Fitting a helical minibinder to a charged protein surface

A protein surface rich in acids and bases is already comfortable in water. A binder has to displace that water, pair up the charges and cover whatever nonpolar side chains are exposed. That is the problem posed by the strands and loops of this target, a putative beta-lactamase-inhibitor-like PepSY-like domain-containing protein from Flavobacterium.

Target sequence: MKTNFNLFTCLIAGLTFSLSANAQKTVITKTALPLKAQTFLKTHFTGQEPTYILEDKETFSKDYKVQFANNIEVEFDAKGNWEEVDGNHAEIPISIIPKNIVSYVKSNFANTIITKIDKGTWGYEVNLSNGLELEFNSKGNFIRIDK

Starting 89-residue minibinder: SRDKLIKVFAEKTYEKFKDRPYPKRKKARKLSQKLFERLLEELDVDDDKFIKFLKTEEADKKLDKFAKHIDNGELEEAYKILEEMNAAA

Predicted structure:
């Protein structure tokens, strides 16, 4: 797999990566993201500009990763649907999180913040500042605390 | 419908990975969905027949094997299990 993406601004466009049978990562501009992803960033990260954006192509999948200066990362699928918001120990924007998940966490874990959320067809996984991981179904109803 | 098939597959596979520790659980669930979506793009899948098959004990046993291949990083073998499930449906 790949060269690291420690980029100085002047080196972003100059990085080259060996193609492998399975993976290719490319730094792209914001306008190259699917429109749905661009709208998501405008809605939830208003006035914030990415430090870089990666397109990650594999033989059977494509993803986008957006990095912000405050260390928040957002991942999107090939269609621009969000899959992950990682605050890297900071609180993620509440507007992204289903209201019933926010309510559940406030009611049952009052002294915590939500630092990461993963979304898929199966439901949601939520990371709390106290180290707990919670699972919710696709409707946002609590399932379990992960081991 | 296609959306229903994807959701049923997600529900069945979601539980197969529930006891994995983070981040392995997240990676396994995401990868299983991407492989299934690739199957749907590459093969002629009858949504209703596949949904009915997913409710069977045979499908459950194949999904156990599928999950083991995913855990071991054996993606081609995992994909072959999905092909077998389509053929059996």
């Amino acid at each position: 797999m790949k060269t690291n993406f420690n980029l100085f601004t002047c080196l972003i466009a100059g990085l080259t990566f060996s193609l492998s049978a399975n993976a290719q990562k490319t730094v792209i501009t914001k306008t190259a993201l699917p429109l749905k992803a661009q709208t998501f960033l405008k809605t939830h990260f208003t006035g914030q500009e990415p430090t870089y954006i990666l397109e990650d192509k594999e033989t059977f999948s494509k993803d986008y990763k957006v990095q912000f200066a405050n260390n928040i990362e957002v991942e999107f699928d090939a269609k621009g649907n969000w899959e992950e918001v990682d605050g890297n120990h900071a609180e993620i924007p509440i507007s992204i999180i289903p209201k019933n998940i926010v309510s559940y966490v406030k009611s049952n874990f009052a002294n915590t913040i939500i630092t990461k959320i993963d979304k898929g067809t199966w439901g949601y996984e939520v990371n709390l500042s106290n180290g707990l991981e919670l699972e919710f179904n696709s409707k946002g109803n609590f399932i379990r605390i992960d081991k | 419908s296609r959306d229903k098939l994807i959701k049923v597959f997600a529900e069945k596979t979601y539980e197969k990975f529930k006891d994995r520790p983070y981040p392995k659980r997240k990676k396994a669930r995401k990868l299983s969905q991407k492989l299934f979506e690739r199957l749907l793009e590459e093969l002629d899948v009858d949504d209703d027949k596949f949904i009915k098959f997913l409710k069977t004990e045979e499908a459950d046993k194949k999904l156990d094997k599928f999950a083991k291949h995913i855990d071991n990083g054996e993606l081609e073998e995992a994909y072959k299990i999905l092909e077998e499930m389509n053929a059996a449906a």

Every structure and effect here comes from a computer prediction, with no experimental confirmation. Each step mutates the parent sequence, meaning the best binder so far. Residues belong to the binder unless marked as the target's.

What does p.Arg29Glu do to the strength of the complex? Arg29, in helix 2, rests against target Trp122 and forms salt bridges with target Glu125 and Glu135. The mutation is predicted to weaken the complex, and no reliable pose emerges. An acid facing those glutamates probably turns attraction into repulsion.

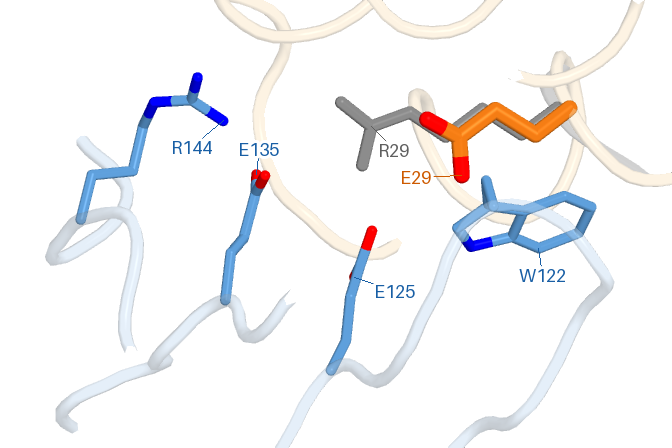
Mutation p.Arg29Glu on the parent's pose, with the old side chain gray, the new one orange and target Trp122, Glu125, Glu135 and Arg144 blue. Dashes in these pictures mark polar contacts in a single prediction; the discussion ignores those that don't recur across predictions.

Does p.Ala10Tyr improve on the parent sequence? Ala10, in helix 1, touches target Thr121. Yes, predicted binding improves, and the mutation is kept. Tyr10 lies against target Trp122 and hydrogen bonds to target Glu135, while the pose shifts and Glu11 pairs with target Arg144. Tyrosine seems to suit this mixed patch by offering both a ring and a hydroxyl.

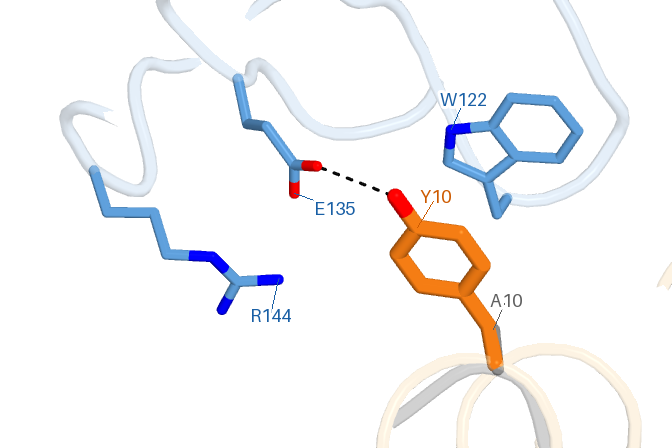
Mutation p.Ala10Tyr in the new pose, with target Trp122, Glu135 and Arg144.

Is p.Lys34Ile worth synthesizing for tighter binding? Lys34, in helix 2, pairs with target Asp63 and Glu83. No, it is predicted to bind far worse, with no dependable placement. Isoleucine cannot form those salt bridges, which may help anchor this parent.

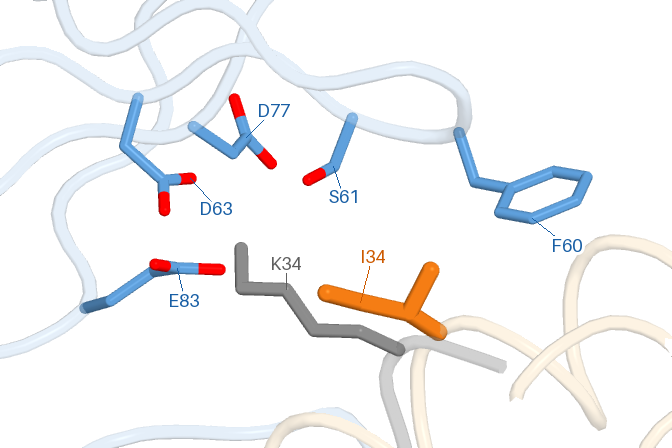
Mutation p.Lys34Ile near target Phe60, Asp63 and Glu83.

Would p.Glu11Asn, p.Glu41Arg and p.Leu75Asn hurt how the binder sticks? Glu11 pairs with target Arg144, Glu41 in helix 2 grazes target Lys79, and Leu75 in helix 5 leans on target Phe60. Yes, they are predicted to hurt badly, leaving the pose uncertain. Losing the salt bridge or the nonpolar contact could be responsible.

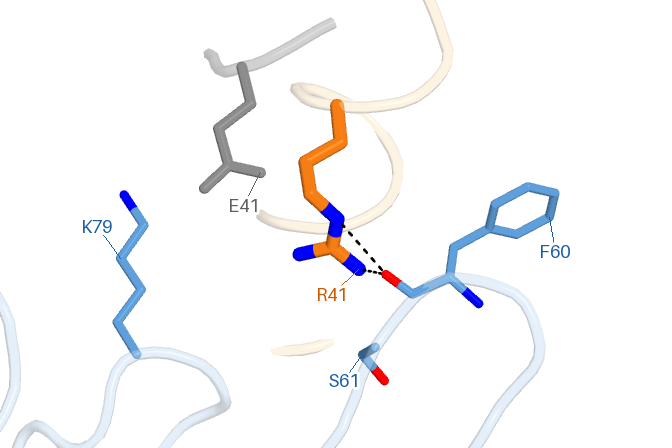
Mutation p.Glu41Arg near target Phe60, Ser61 and Lys79.

How does p.Tyr10Asp affect the complex? Tyr10 contacts target Trp122 and Glu135. The modelled complex becomes much weaker and has no clear arrangement. Aspartate removes the ring and would put negative charge near an acid, both likely costs.

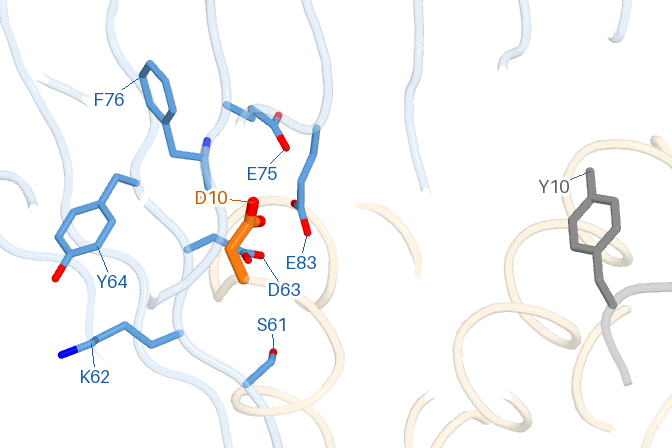
Mutation p.Tyr10Asp overlaid on the parent's pose, with target Asp63, Glu75 and Glu83.

Is binding better with p.Asp3Thr, p.Lys7Glu and p.Leu35Tyr? Asp3 and Lys7 in helix 1 have no lasting contacts, while Leu35 in helix 2 touches target Phe60. Yes, computed binding improves, and this becomes the parent sequence. Glu7 hydrogen bonds to target Ser138, Thr3 brushes the same serine, and Tyr35 stays on target Phe60. Ile6 also reaches target Trp122, though Leu75 loses its contact. Closer engagement of helix 1 may explain the gain, but no single mutation can claim it.

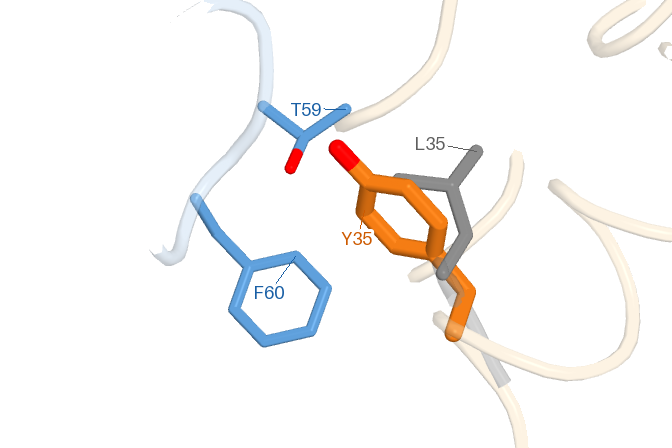
Mutation p.Leu35Tyr beside target Thr59 and Phe60.

Would p.Arg25Pro be worth making? Arg25, in helix 2, forms a salt bridge with target Asp146. No, expected binding is far worse. The binder adopts a different pose in which Pro25 has no steady partner. Proline removes the charge and, lacking a backbone amide hydrogen, may also disturb the helix.

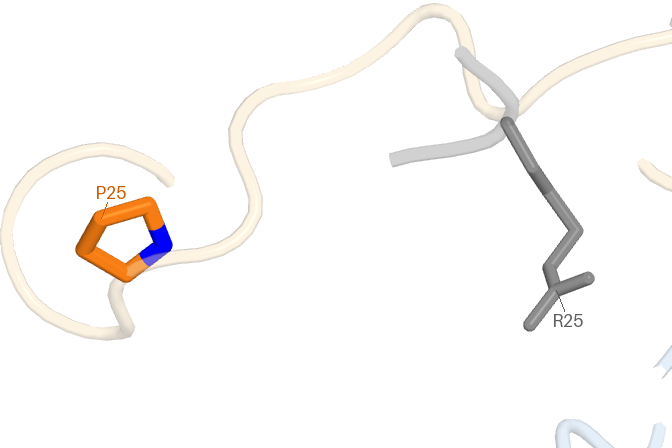
Mutation p.Arg25Pro, with the parent overlaid on the new pose.

Do p.Pro23Ala, p.Glu42Lys and p.Leu75Tyr harm binding? Neither Pro23 nor Glu42, near opposite ends of helix 2, has a steady target contact, and nor does Leu75 now. Yes, the predicted harm is large, and the binder cannot be placed reliably. Direct contacts do not explain this.

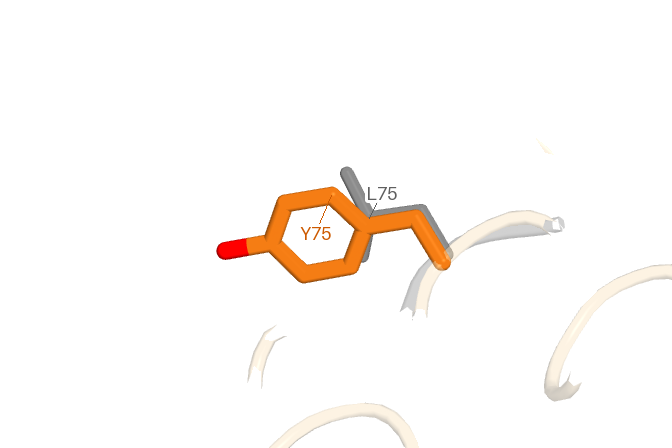
Mutation p.Leu75Tyr overlaid on the parent's pose.

What happens with p.Ile6Leu, p.Tyr14Phe, p.Arg29Gln and p.Arg38Phe? In helix 1, Ile6 covers target Thr121 and Trp122, and Tyr14 touches target Glu135 and Arg144 while hydrogen bonding to target Asp146. In helix 2, Arg29 pairs with target Glu125, Glu135 and Asp146, and Arg38 meets target Phe60. Predicted binding weakens sharply. Leu6, Phe14 and Phe38 still touch the target in a shifted pose, but Gln29 disengages. The lost salt bridges are a plausible cause, though this step does not isolate them.

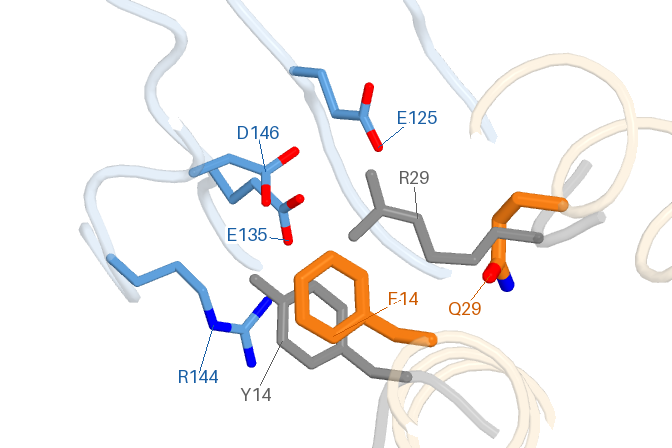
Mutations p.Tyr14Phe and p.Arg29Gln with target Glu125, Glu135, Arg144 and Asp146.

Does p.Glu42Lys alone beat the parent sequence? Glu42 has no regular partner on the target. No, predicted binding declines. Lys42 finds no partner either, so the contacts offer no explanation.

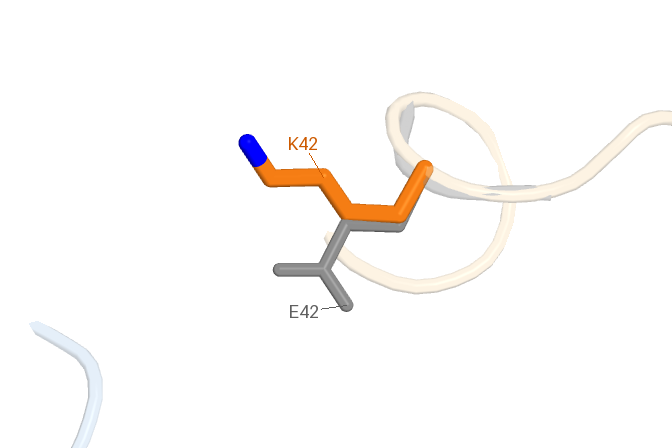
Mutation p.Glu42Lys, with the parent overlaid on the new pose.

Is a variant with p.Ile6Leu, p.Tyr14Met, p.Glu37Lys and p.Glu41Arg worth synthesizing? Ile6 sits on target Thr121 and Trp122, and Tyr14 on target Glu135, Arg144 and Asp146. In helix 2, Glu37 hydrogen bonds to target Thr121 and Glu41 pairs with target Lys79. No, it is expected to bind far worse, and its pose is unresolved. Reversing charges while removing a ring probably disrupts both helices' contacts.

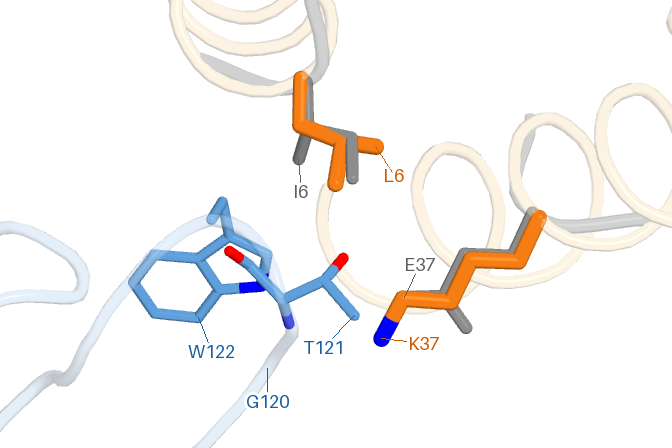
Mutations p.Ile6Leu and p.Glu37Lys on the parent's pose, near target Thr121 and Trp122.

Would p.Ile6Arg, p.Tyr10Trp, p.Gln33Leu and p.Glu76Ser hurt? Ile6, Tyr10 and helix 2's Gln33 all touch target Trp122, and Tyr10 hydrogen bonds to target Glu125 and Glu135. Glu76, in helix 5, has no steady contact. No, the prediction shows no real effect, and the parent sequence stays. Trp10 and Leu33 still meet target Trp122, Trp10 bonds to target Glu135, and Arg6 touches target Thr121. Tryptophan can plausibly stand in for tyrosine because it also combines a ring with a hydrogen bond donor.

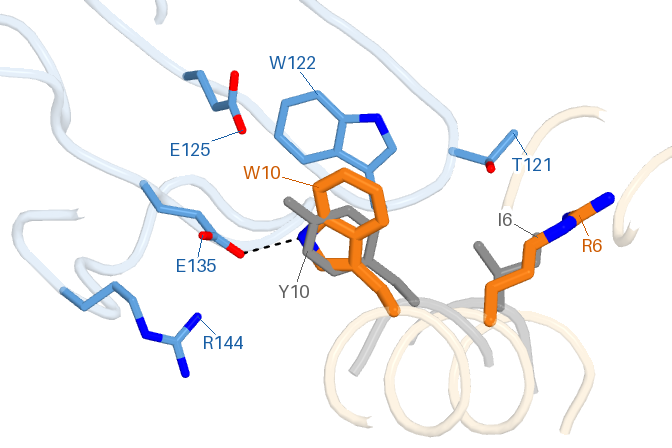
Mutations p.Tyr10Trp and p.Ile6Arg with target Thr121, Trp122, Glu125 and Glu135.

What do p.Pro21Asp, p.Glu42Lys, p.Leu43Lys and p.Leu75Tyr do to the complex? Pro21 and Leu43 lie in loops, and none of the original residues holds a target contact. The mutations strengthen the predicted complex, and all are carried forward. The new residues also lack steady contacts, but Glu7 gains target Trp122 and the backbone of target Ser138. Meanwhile Tyr10 and Tyr14 lose hydrogen bonds to target Glu135 and Asp146 respectively, and Lys34 releases target Glu83. The benefit seems indirect and dependent on context, since p.Glu42Lys was unfavorable alone.

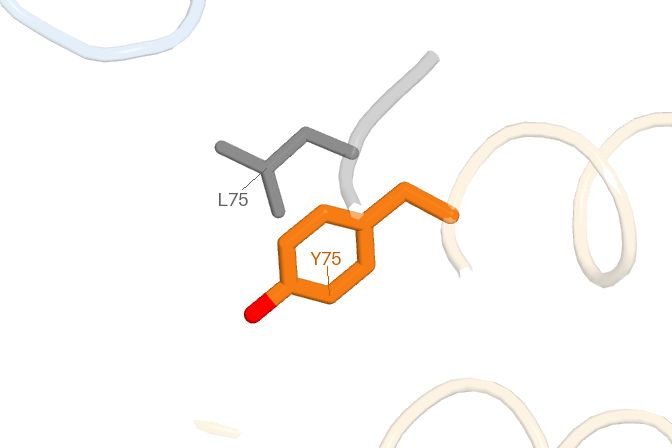
Mutation p.Leu75Tyr, with no target residue close enough to draw.

Do p.Glu11His, p.Lys26Arg and p.Lys34Ser improve binding? Glu11 pairs with target Arg144, Lys26 in helix 2 bridges target Asp118, Glu125 and Glu133, and Lys34 is now unpaired. No, modelled binding falls steeply. In a different pose, His11 has no lasting contact, Arg26 pairs with target Glu75 and Asp118, and Ser34 bonds to the backbone of target Phe60. The original charge pairs may have set the binder's alignment.

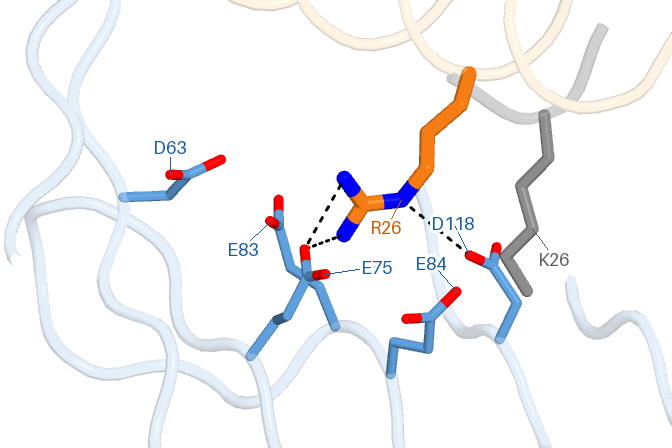
Mutation p.Lys26Arg in the new pose, with target Glu75, Glu84 and Asp118.

Are p.Arg29Asn, p.Lys30Asn and p.Lys34Thr worth making together? Arg29 pairs with target Glu135, Lys30 lies against target Trp122 and pairs with target Glu125, and Lys34 has no partner. No, predicted binding is far worse, without a trustworthy pose. Short, neutral side chains probably leave helix 2 unable to satisfy the target's acids.

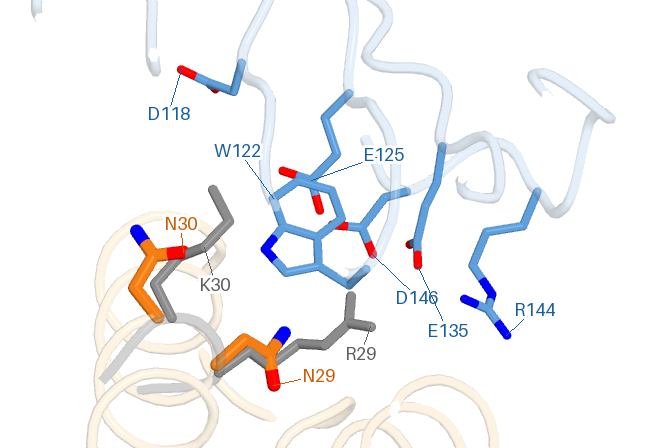
Mutations p.Lys30Asn and p.Arg29Asn on the parent's pose, with target Trp122, Glu125 and Glu135.

Would p.Glu11Tyr loosen the binder's hold? Glu11 pairs with target Arg144 but also sits near the like charge of target Glu135. Yes, a large loss is predicted. Tyr11 settles against target Ile143 and Arg144, but the pose shifts, Glu7 leaves target Trp122, and Tyr10 trades target Glu125 for Glu135. The added packing apparently cannot replace the salt bridge.

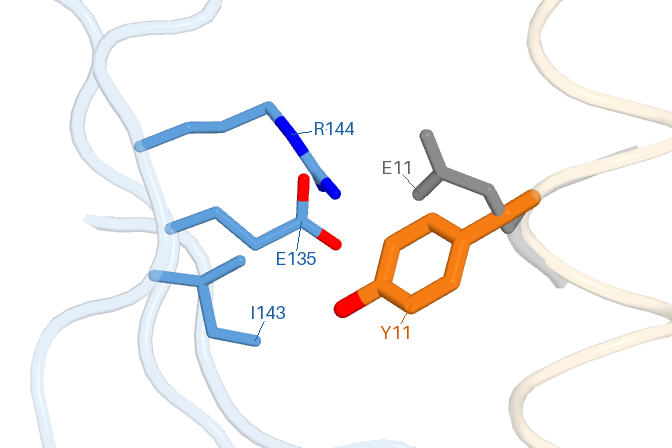
Mutation p.Glu11Tyr in the new pose, with target Glu135, Ile143 and Arg144.

What does p.Glu7Trp do to binding strength? Glu7 touches target Trp122 and hydrogen bonds to the side chain and backbone of target Ser138. Computed binding is much weaker. Trp7 rests on target Ile143 instead, suggesting that bulk is a poor exchange for the carboxylate's hydrogen bonds.

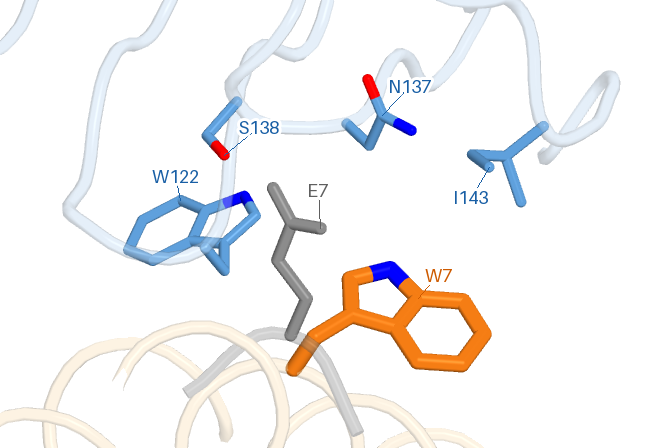
Mutation p.Glu7Trp with target Trp122, Asn137, Ser138 and Ile143.

Does a version with p.Tyr10Glu, p.Tyr22Arg and p.Ala88Ser bind better? Tyr10 contacts target Trp122 and Glu125, Tyr22 in helix 2 bonds to target Glu133 and touches target Lys147, and Ala88 in helix 5 has no partner. No, predicted binding drops greatly. Arg22 pairs with target Glu133 and Ser88 stays unengaged. Glu10 still touches target Trp122 but sits near target Glu135, and Glu7 loses its contacts. Repulsion at position 10 would fit the earlier aspartate result, though the other mutations may contribute.

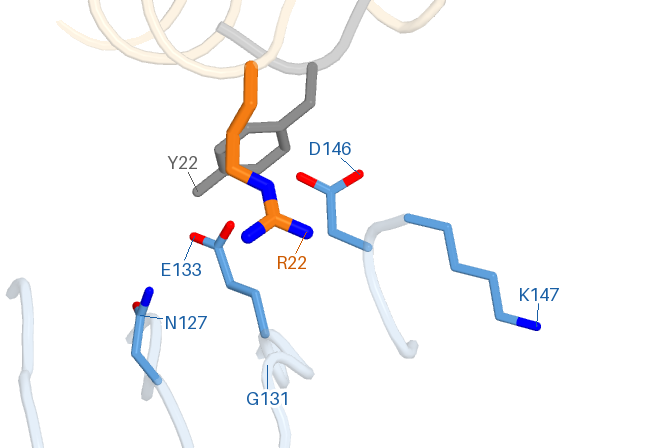
Mutation p.Tyr22Arg near target Glu133, Asp146 and Lys147.

Is the combination of p.Glu7Asp, p.Tyr10Asn, p.Arg25Gln and p.Arg29Asn worth synthesizing? The original residues bond to target Ser138, Glu125, Asp146 and Glu135 respectively, and Glu7 and Tyr10 also touch target Trp122. No, it is expected to bind far worse, and no convincing pose appears. Every side chain gets shorter, probably sacrificing reach along with the ring and the positive charges.

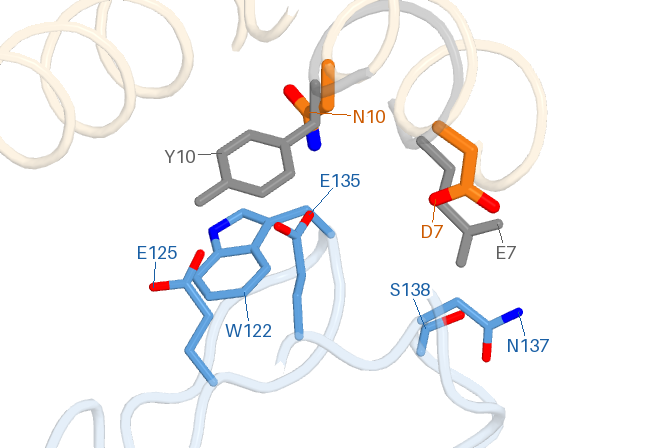
Mutations p.Tyr10Asn and p.Glu7Asp on the parent's pose, with target Trp122, Glu125 and Ser138.

The best design carries p.Asp3Thr, p.Lys7Glu, p.Ala10Tyr, p.Pro21Asp, p.Leu35Tyr, p.Glu42Lys, p.Leu43Lys and p.Leu75Tyr. It is predicted to bind far better than the starting design, with a confidently modelled interface.

Its sequence: SRTKLIEVFYEKTYEKFKDRDYPKRKKARKLSQKYFERLLEKKDVDDDKFIKFLKTEEADKKLDKFAKHIDNGEYEEAYKILEEMNAAA

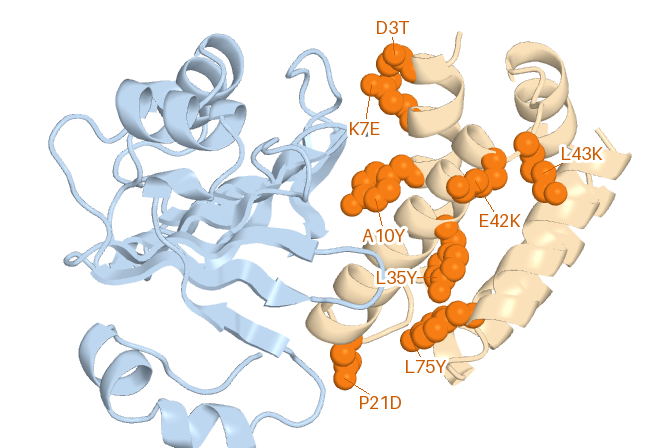
The whole final complex, with the target pale blue, the binder pale orange and side chains changed from the start as orange spheres.

The predictions favor a binder that surrounds target Trp122 and matches the charges beside it. Ile6, Glu7, Tyr10, Lys30 and Gln33 supply that packing. Position 10 does best with an aromatic hydrogen bond donor, namely tyrosine or possibly tryptophan. Glutamate is favored at position 7, facing target Ser138, and at position 11, facing target Arg144.

On helix 2, the predictions favor long, positive side chains: Arg25 for target Asp146, Lys26 for target Asp118, Glu125 and Glu133, Arg29 for target Glu135, and Lys30 for target Glu125. The case for the lysines is less certain because they changed only alongside other residues. Tyr14, Tyr22, Glu37 and Arg38 complete the interface against target Arg144, Glu133, Thr121 and Phe60 respectively.

The predictions argue against acids at positions 10 and 29, large rings at 7 and 11, proline at 25, and stripping positive charge from helix 2. Isoleucine at 34 also fares badly in a parent where the lysine forms salt bridges. Mutations away from the interface can move predicted binding either way, so they are best judged in the sequence that will carry them.